Researcher: This site on a secreted protein from Chaetomiaceae is mostly strands, with acidic, basic and nonpolar side chains close together. How does a nanobody cover that mixture without burying unpaired charges? Both chains are numbered sequentially, without an antibody scheme.

The target is: MKLALLSLPAVALASPLALERRQASAQITSMTASGDGCPPGTYSTLVGVSNTVAEASFDSFGLEAGQNVPVINSDLGCDVSVTVSFPGSCKKALLQTRTQAYVLLALDAGATAKVSTPFTLSGGSGASSPADLSYASQAGANLDVDIDRKWDVSITASGSTATFVAHLNVFLNAPIAELVSKSRIDGYGVVLSQEGLC

The starting nanobody is: QVQLQESGGGLVQAGGSLRLSCAASGNLSNIRIIGWYRQAPGKERELVAGIIDDGSLIYADSVKGRFTISRDNAKNTVYLQMNSLKPEDTAVYYCAVKKRELNLFLRASTYWGQGTQVTVSS

A model of the two together, with the target as the first chain:
């Protein structure tokens, strides 16, 4: 039996930079909220799933008429700020946004409501904001709308961070105090992915 | 999770009355609407009557003055009293709970009963 001395090729270890790039994915580093629609103590935020998912839940982000209380041309706003880090060489991400809201306008209430979810992005470029959602009370029918708005934002970061701010707003004009009208945002969430982008 | 069980449907002559009951169980927190929807064949499901979170009552225009929604909080039961029934009221009636669901992935949840048939003969 001939023992052949096989010269083993030098095992090319993955370079530290290649391993670092493969392991260094974009992450959500924070979600914060502020505005008259989300006063301190009225909301909670969560960042989870290896810092790829963030959610804000709102207890009081809404306008309500009825029970002898009208609402006249009023709005509430909440800026939800999401900071994303890009520690690796990939500067592209998909931010899948989701807004959970509802509008209830009793028939003949003479009411109008609007739910707005525009955004701004700093430290990068991305898609345009969605249009406002507008509703008016109807003769002969109650308006009862569950809103689950999904809006994807492609981000190309200019550096190591980008800041995404959703400028959430609810509007209600409900002048008939005895008739129920509601315009609310219950939650806002984002899912971050770099899959297929680099 | 919410479980809803309707009862009280059936066949009735025009001008007659029925009372529907809906027993609710499970996690009944954060309800925005509890009430009744109906679906006639080939039609979309419509809100018939609801109790909203501030206690206000809402009705479809076609049933105002004829239908009355009420609730027994001790029993977690919602009732729909249907008077002066018309053939146009023929439908499957569903009890529903709309909740503000607050979970990691955000979703609105509407929970439905199995439905109870109401048939109004002319």
């Amino acid at each position: 039996m001939k023992l052949a001395l096989l010269s083993l090729p030098a095992v090319a270890l993955a370079s530290p930079l290649a391993l670092e790039r493969r392991q260094a994915s974009a992450q959500i580093t924070s979600m914060t909220a502020s505005g008259d629609g989300c006063p301190p103590g009225t909301y909670s935020t969560l960042v989870g799933v290896s810092n790829t998912v963030a959610e804000a839940s709102f207890d009081s982000f809404g306008l309500e008429a009825g029970q002898n209380v009208p609402v006249i041309n009023s709005d509430l706003g909440c800026d939800v700020s999401v900071t994303v880090s890009f520690p690796g060489s990939c500067k592209k991400a998909l931010l899948q946004t989701r807004t959970q809201a509802y509008v209830l306008l009793a028939l003949d209430a003479g009411a109008t409501a609007k739910v707005s979810t525009p955004f701004t992005l700093s430290g990068g470029s991305g898609a345009s904001s969605p249009a406002d959602l507008s509703y008016a009370s109807q003769a002969g029918a109650n308006l009862d709308v569950d809103i689950d708005r999904k809006w994807d934002v492609s981000i190309t970061a200019s550096g190591s961070t980008a800041t995404f701010v959703a400028h959430l707003n609810v509007f209600l004009n409900a002048p008939i105090a005895e008739l129920v009208s509601k315009s609310r945002i219950d939650g806002y969430g984002v899912v971050l992915s770099q899959e297929g982008l680099c | 999770q919410v479980q809803l069980q309707e009862s009280g449907g059936g066949l009735v002559q025009a001008g007659g009355s029925l009372r529907l009951s809906c027993a609710a169980s499970g996690n009944l927190s954060n309800i925005r609407i509890i009430g009744w929807y109906r679906q006639a064949p080939g039609k979309e499901r419509e809100l018939v009557a609801g109790i909203i979170d501030d206690g206000s009552l809402i009705y479809a225009d076609s049933v105002k003055g004829r239908f009355t929604i009420s609730r027994d909080n001790a029993k977690n039961t919602v009732y729909l009293q249907m008077n002066s029934l018309k053939p146009e009221d023929t439908a499957v009636y569903y009890c529903a709970v709309k909740k503000r669901e607050l979970n990691l992935f955000l979703r609105a949840s509407t929970y439905w009963g199995q439905g109870t048939q109401v048939t109004v003969s002319s």

Modeller: The structures and the effects of mutations are all computed predictions, judged at the interface rather than measured.

Researcher: The first step is I52Y+L104N+A108E. Binder I52, in CDR2, rests against target L104, V180 and K182. In CDR3, binder L104 contacts target V53 and E55, and A108 grazes target Q100. Any binding benefit?

Modeller: None. It's a large predicted liability, with no reliable pose. An added acid near the target's aspartates may hurt, but the mutations can't be separated. The starting design remains the current lead.

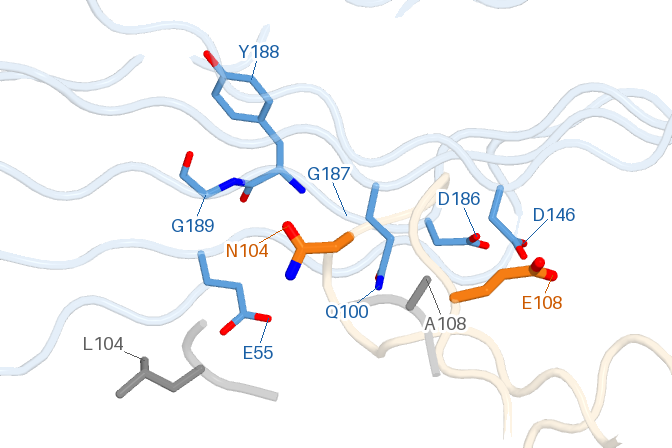
L104N and A108E overlaid on the earlier pose near target E55, Q100 and D186, with old side chains gray, new ones orange and target residues blue. Here and below, any dashes link polar atoms that lie close in one sampled model; a bond that most other predictions lack is treated as absent in the text.

Researcher: Binder S56, in CDR2, hydrogen-bonds to target Q67. How's binding affected by S56L?

Modeller: Negatively, in the prediction, and the pose becomes uncertain. Leucine lacks the hydroxyl, so it probably leaves that target glutamine without a partner.

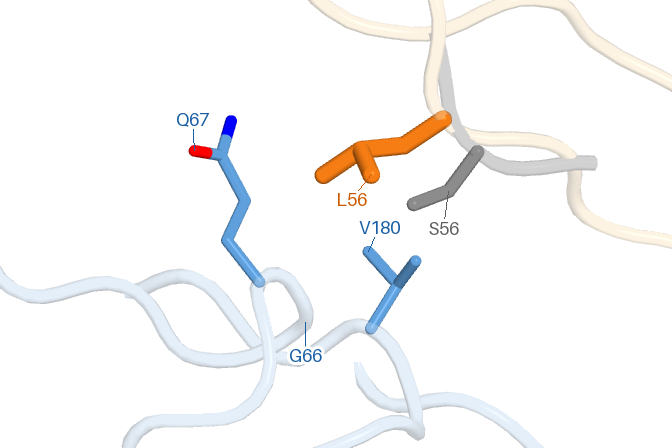
S56L beside target G66, Q67 and V180.

Researcher: Binder G55 brushes target Q67, R100 forms salt bridges with target D59 and D186, and the F105 backbone bonds to target R98. Were the binder to carry G55S+R100H+F105P, how would it fare?

Modeller: Likely worse than the current lead, with no dependable placement. Histidine is shorter than arginine and mostly neutral, while proline restricts the backbone. Either could contribute.

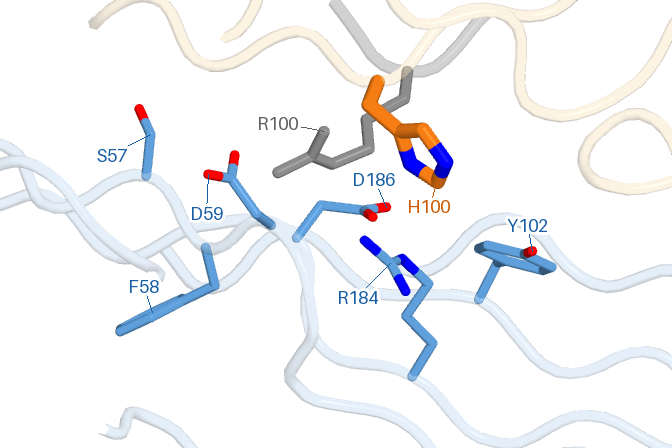
R100H among target D59, R184 and D186.

Researcher: Binder K98, in CDR3, pairs with target D144 and D146. What's the effect of K98R?

Modeller: Negative, and strongly so in the prediction. No convincing pose emerges. The charge is unchanged, so I infer that arginine's broader head and longer reach fit these aspartates poorly.

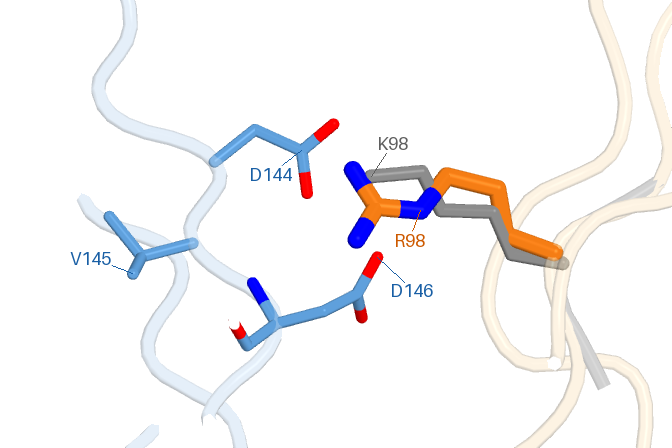
K98R overlaid on the earlier pose beside target D144, V145 and D146.

Researcher: In CDR2, the backbones of binder D54 and Y59 hydrogen-bond to target Q67 and N142, respectively. Any benefit from D54R+Y59L?

Modeller: None. Predicted binding is far worse, and the docking is unreliable. Those backbone contacts don't explain it, though a new positive charge near target K182 is one suspect.

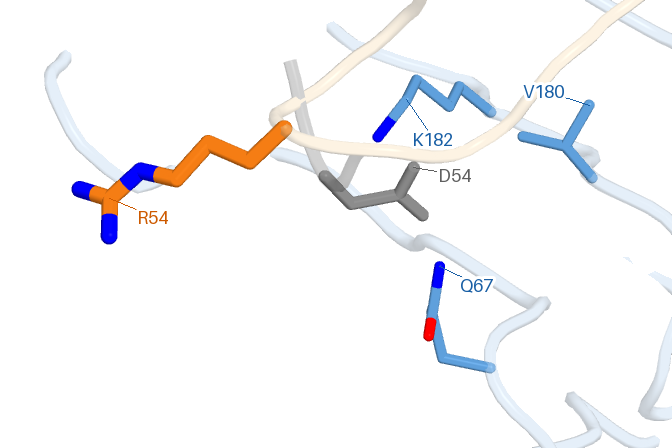
D54R overlaid on the earlier pose near target Q67, V180 and K182.

Researcher: Binder I52 sits on target L104, V180 and K182, with D54 nearby at target Q67. How's binding affected by I52Y+D54N?

Modeller: Very negatively, by the model, which finds no trustworthy pose. Both variants containing I52Y fall far behind, suggesting crowding, but neither tests it alone.

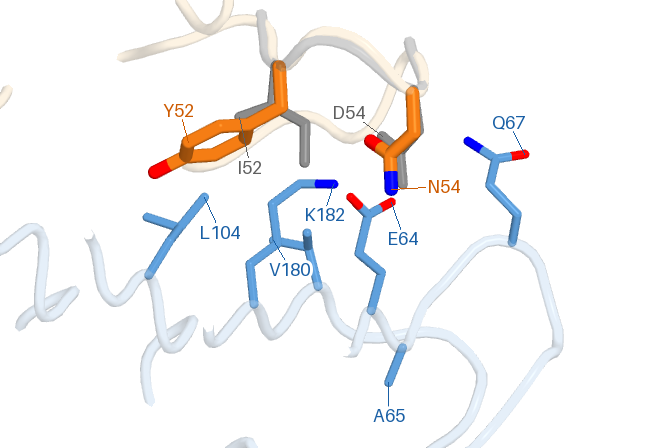
I52Y and D54N overlaid on the earlier pose near target Q67, L104, V180 and K182.

Researcher: In CDR3, binder L102 lies against target S57, binder L104 meets target V53 and E55, and S109 has no consistent partner. How would a binder with L102I+L104P+S109R fare?

Modeller: Likely far better, and it becomes the current lead. Binder I102 contacts target S57 and G187, and P104 rests on target E55. R109 lies along target Q100, bonds to the backbone of target A101 and I147, and pairs with target D146. Some salt bridges elsewhere shift or disappear. Arginine suits this acidic patch and proline may steady the loop, but the credit belongs to the set.

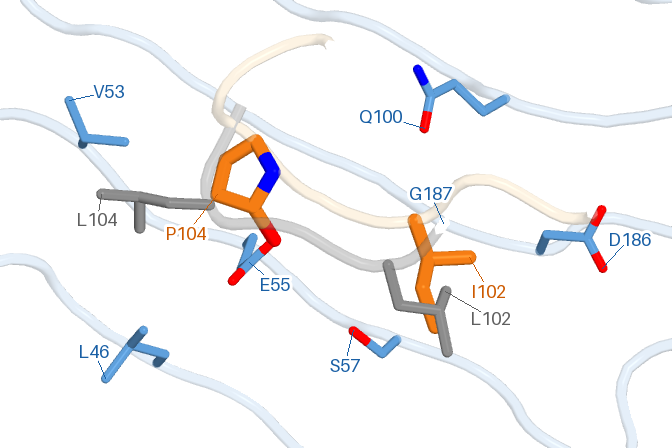
L102I and L104P near target V53, E55, S57 and G187.

Researcher: Binder I102 and R109 hold those contacts, while A108 has no steady one. What's the effect of I102E+A108F+R109Y?

Modeller: Sharply negative, as predicted, with no settled pose. Removing a positive charge and adding a negative one plausibly clashes with this acidic surface. The phenylalanine's share is unknown.

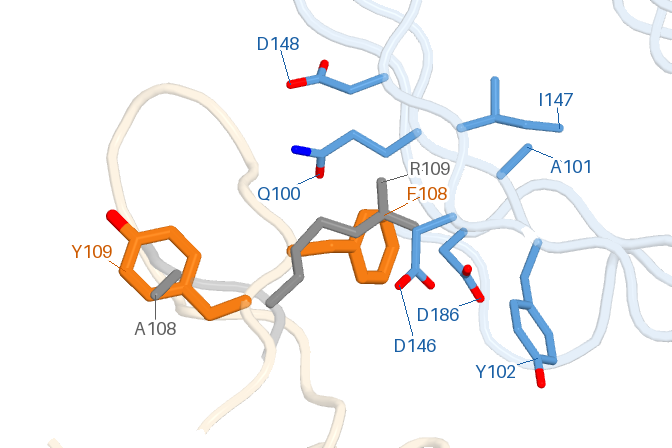
R109Y and A108F near target Q100, D146, I147 and D148.

Researcher: Binder R32, in CDR1, lies on target Y102 and pairs with target D144 and D146. Binder L106 only skims target R98. Any benefit from R32G+L106F?

Modeller: None. It's a major predicted setback, and the placement is uncertain. Glycine can supply neither arginine's packing nor its charge, although L106F may also matter.

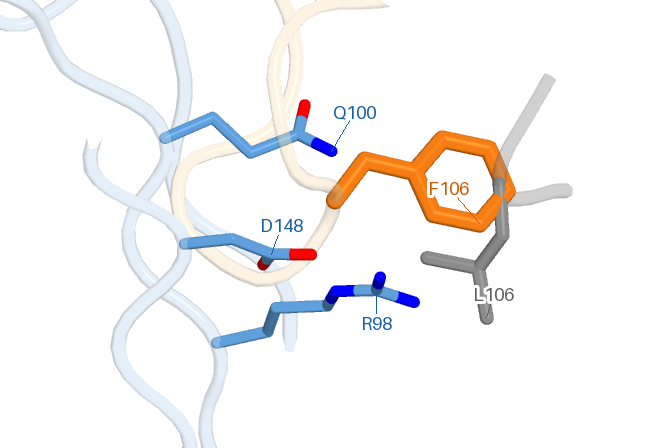
L106F overlaid on the earlier pose near target R98, Q100 and D148.

Researcher: Binder I102 touches target S57 and G187. How's binding affected by I102Y?

Modeller: Positively, in the prediction, so this is now the current lead. The tyrosine spreads over target E55, S57, Q100, G187, Y188 and G189, and hydrogen-bonds to the backbone of that last glycine. Binder N103 also gains a backbone bond to target Q100. Glycines leave a strand's surface open, which probably lets the ring settle close while its hydroxyl finds a partner.

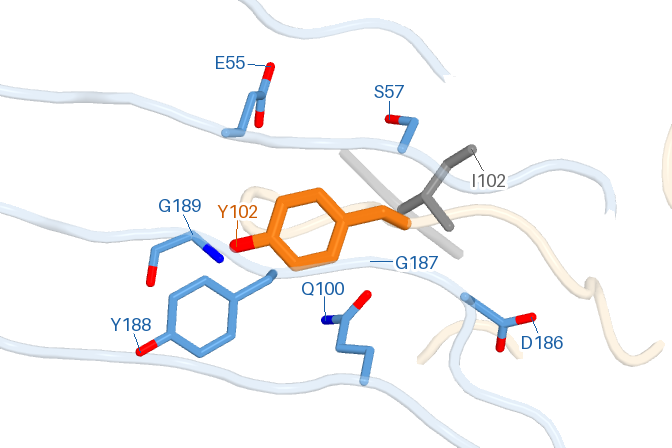
I102Y beside target E55, S57 and G187 through G189.

Researcher: Binder Y102 covers that patch, the P104 backbone bonds to target R98, and R109 now engages target Q100 and D186. Were the binder to carry Y102E+P104L+R109Y, how would it fare?

Modeller: Likely far worse than the current lead, without a credible pose. It gives up the ring, the proline and a salt bridge together, and probably puts an acid near target E55. No single cause stands out.

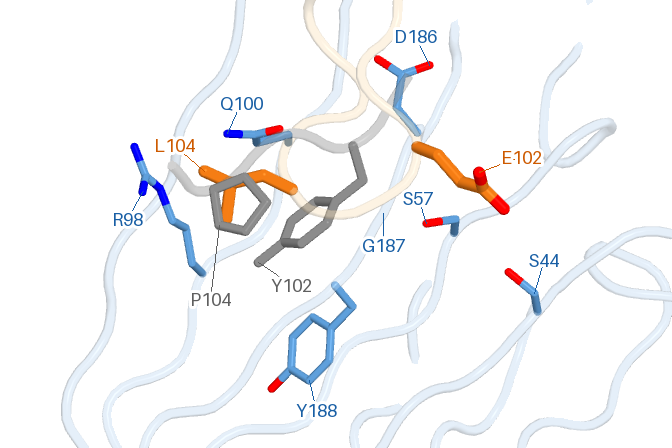
Y102E and P104L overlaid on the earlier pose near target S57, R98 and Q100.

Researcher: Binder R32 still meets target Y102, D144 and D146, and I52 contacts target L104 and K182. What's the effect of R32G+I52F?

Modeller: Strongly negative, the model says. Binder F52 keeps those contacts and adds target Y102, but G32 merely grazes target R184. The arginine's salt bridges vanish, as does the one from binder D53 to target K182. Extra aromatic contact apparently can't offset the lost charge pairing, and the ring may itself disturb CDR2.

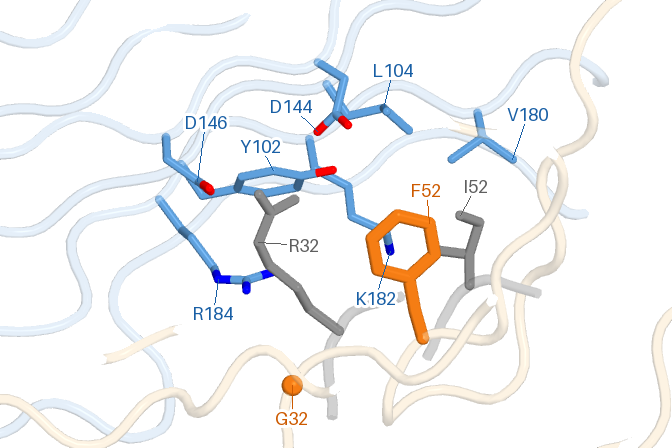
I52F and R32G near target Y102, L104, D144, D146 and K182.

Researcher: The binder Y59 backbone bonds to target N142, and E101, in CDR3, lightly touches target Q100 and D186. Any benefit from Y59G+E101G?

Modeller: Yes, a predicted benefit, making this the current lead. Binder G59 adds a backbone-to-backbone bond with target N142, and the G101 backbone bonds to target D186. Binder I33, I52 and I58 gain packing, while Y37 and D54 lose polar contacts. The glycines may allow a closer approach, and dropping the glutamate may relieve repulsion.

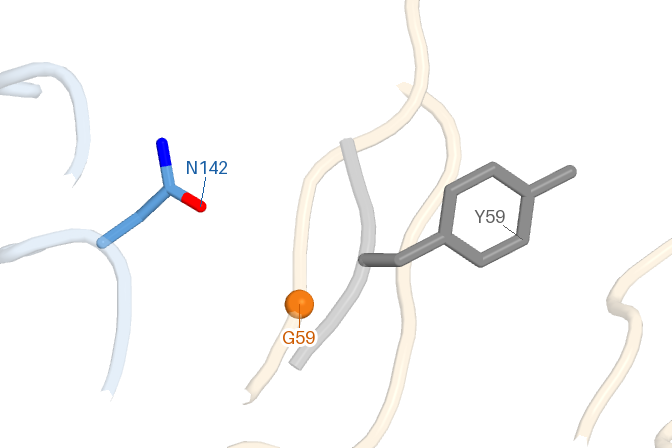
Y59G beside target N142.

Researcher: Binder G101 has that backbone bond to target D186. How's binding affected by the reversion G101E?

Modeller: Negatively, as modelled. The bond disappears and the glutamate scarcely reaches target Q100 and D186, although binder Y37 regains its bond to target D144. This isolates a benefit of glycine over glutamate, probably from avoiding neighbouring acids. It doesn't establish what Y59G contributes.

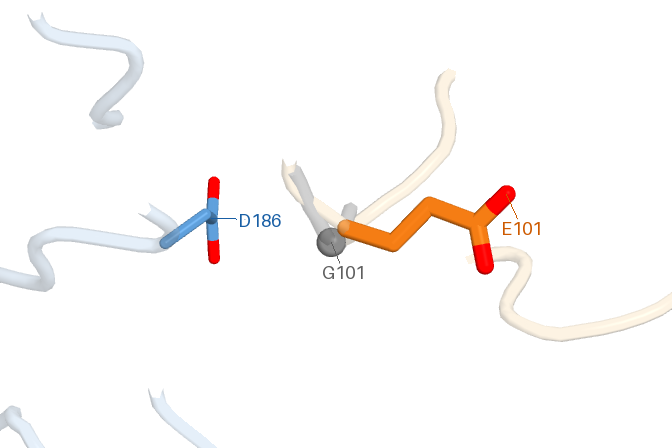
G101E beside target D186.

Researcher: Binder R32 pairs with target D144, the L106 backbone bonds to target R98, and R109 bridges target D146 and D186. How would R32S+L106F+R109Q fare?

Modeller: Likely far worse than the current lead, with no reliable arrangement. Serine and glutamine can hydrogen-bond but can't balance the target's negative charge. That is a plausible cause, though L106F again confounds it.

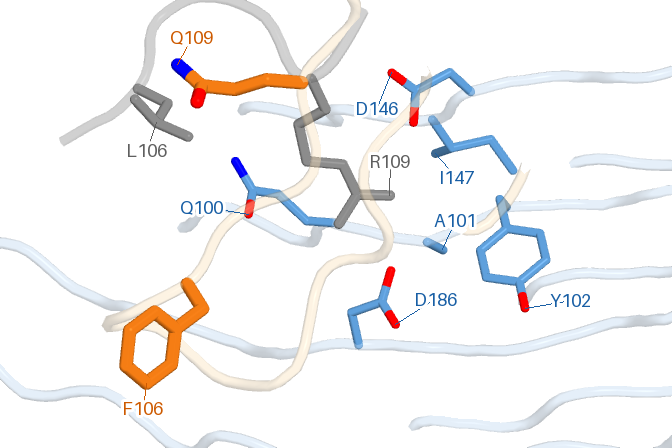
R109Q and L106F overlaid on the earlier pose near target Q100, D146 and D186.

Researcher: Binder R32 contacts target Y102 and D144, I58 leans on target N142, and G101 bonds to target D186. What's the effect of R32Y+I58F+G101W?

Modeller: Heavily negative in the prediction, and the pose is doubtful. The rings may crowd the interface, and the salt bridge from binder R32 can no longer form. Their shares are unresolved.

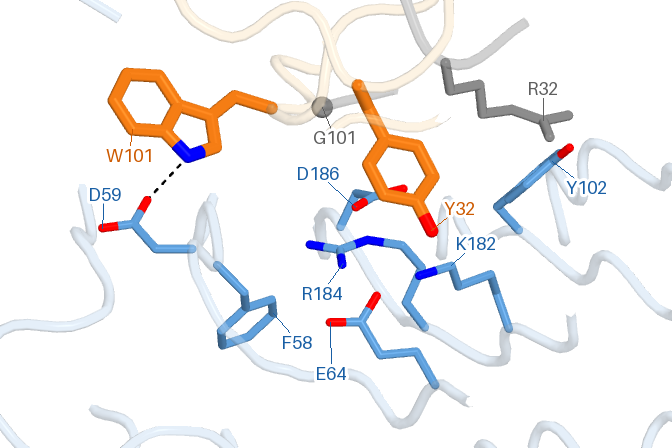
R32Y and G101W near target Y102, R184 and D186.

Researcher: Which design comes out best overall?

Modeller: The one carrying Y59G+E101G+L102Y+L104P+S109R. It has a confidently modelled interface and is predicted to bind far better than the start.

Its sequence is: QVQLQESGGGLVQAGGSLRLSCAASGNLSNIRIIGWYRQAPGKERELVAGIIDDGSLIGADSVKGRFTISRDNAKNTVYLQMNSLKPEDTAVYYCAVKKRGYNPFLRARTYWGQGTQVTVSS

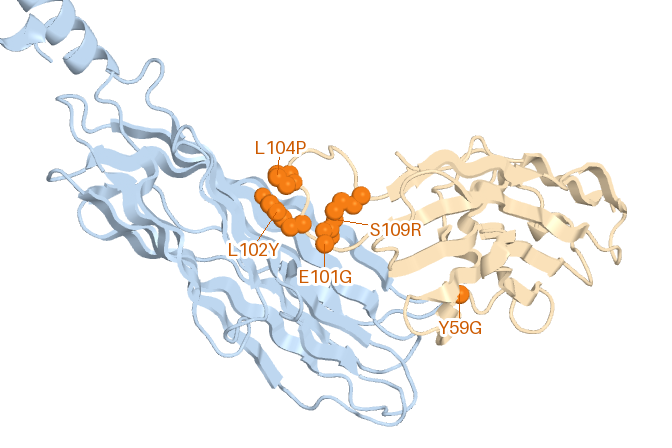
The final complex, with the target pale blue, the binder pale orange and side chains that differ from the start as orange spheres.

Researcher: So what does this target want from a binder?

Modeller: The predictions favor positive side chains facing target D144, D146 and D186: arginine at binder positions 32 and 109, and specifically lysine at 98. They favor tyrosine at binder 102, over the target's glycine-rich strand, and glycine at binder 101, beside target D186. Binder P104 and G59 make backbone bonds to target R98 and N142, though each arrives with other mutations. In CDR2, the favored design keeps isoleucine at 52 against target L104 and V180, aspartate at 53 opposite target K182, and a small polar serine at 56.

The predictions argue against adding acids to CDR3, removing those arginines, or putting rings at binder 52, although much of that evidence comes from combined mutations.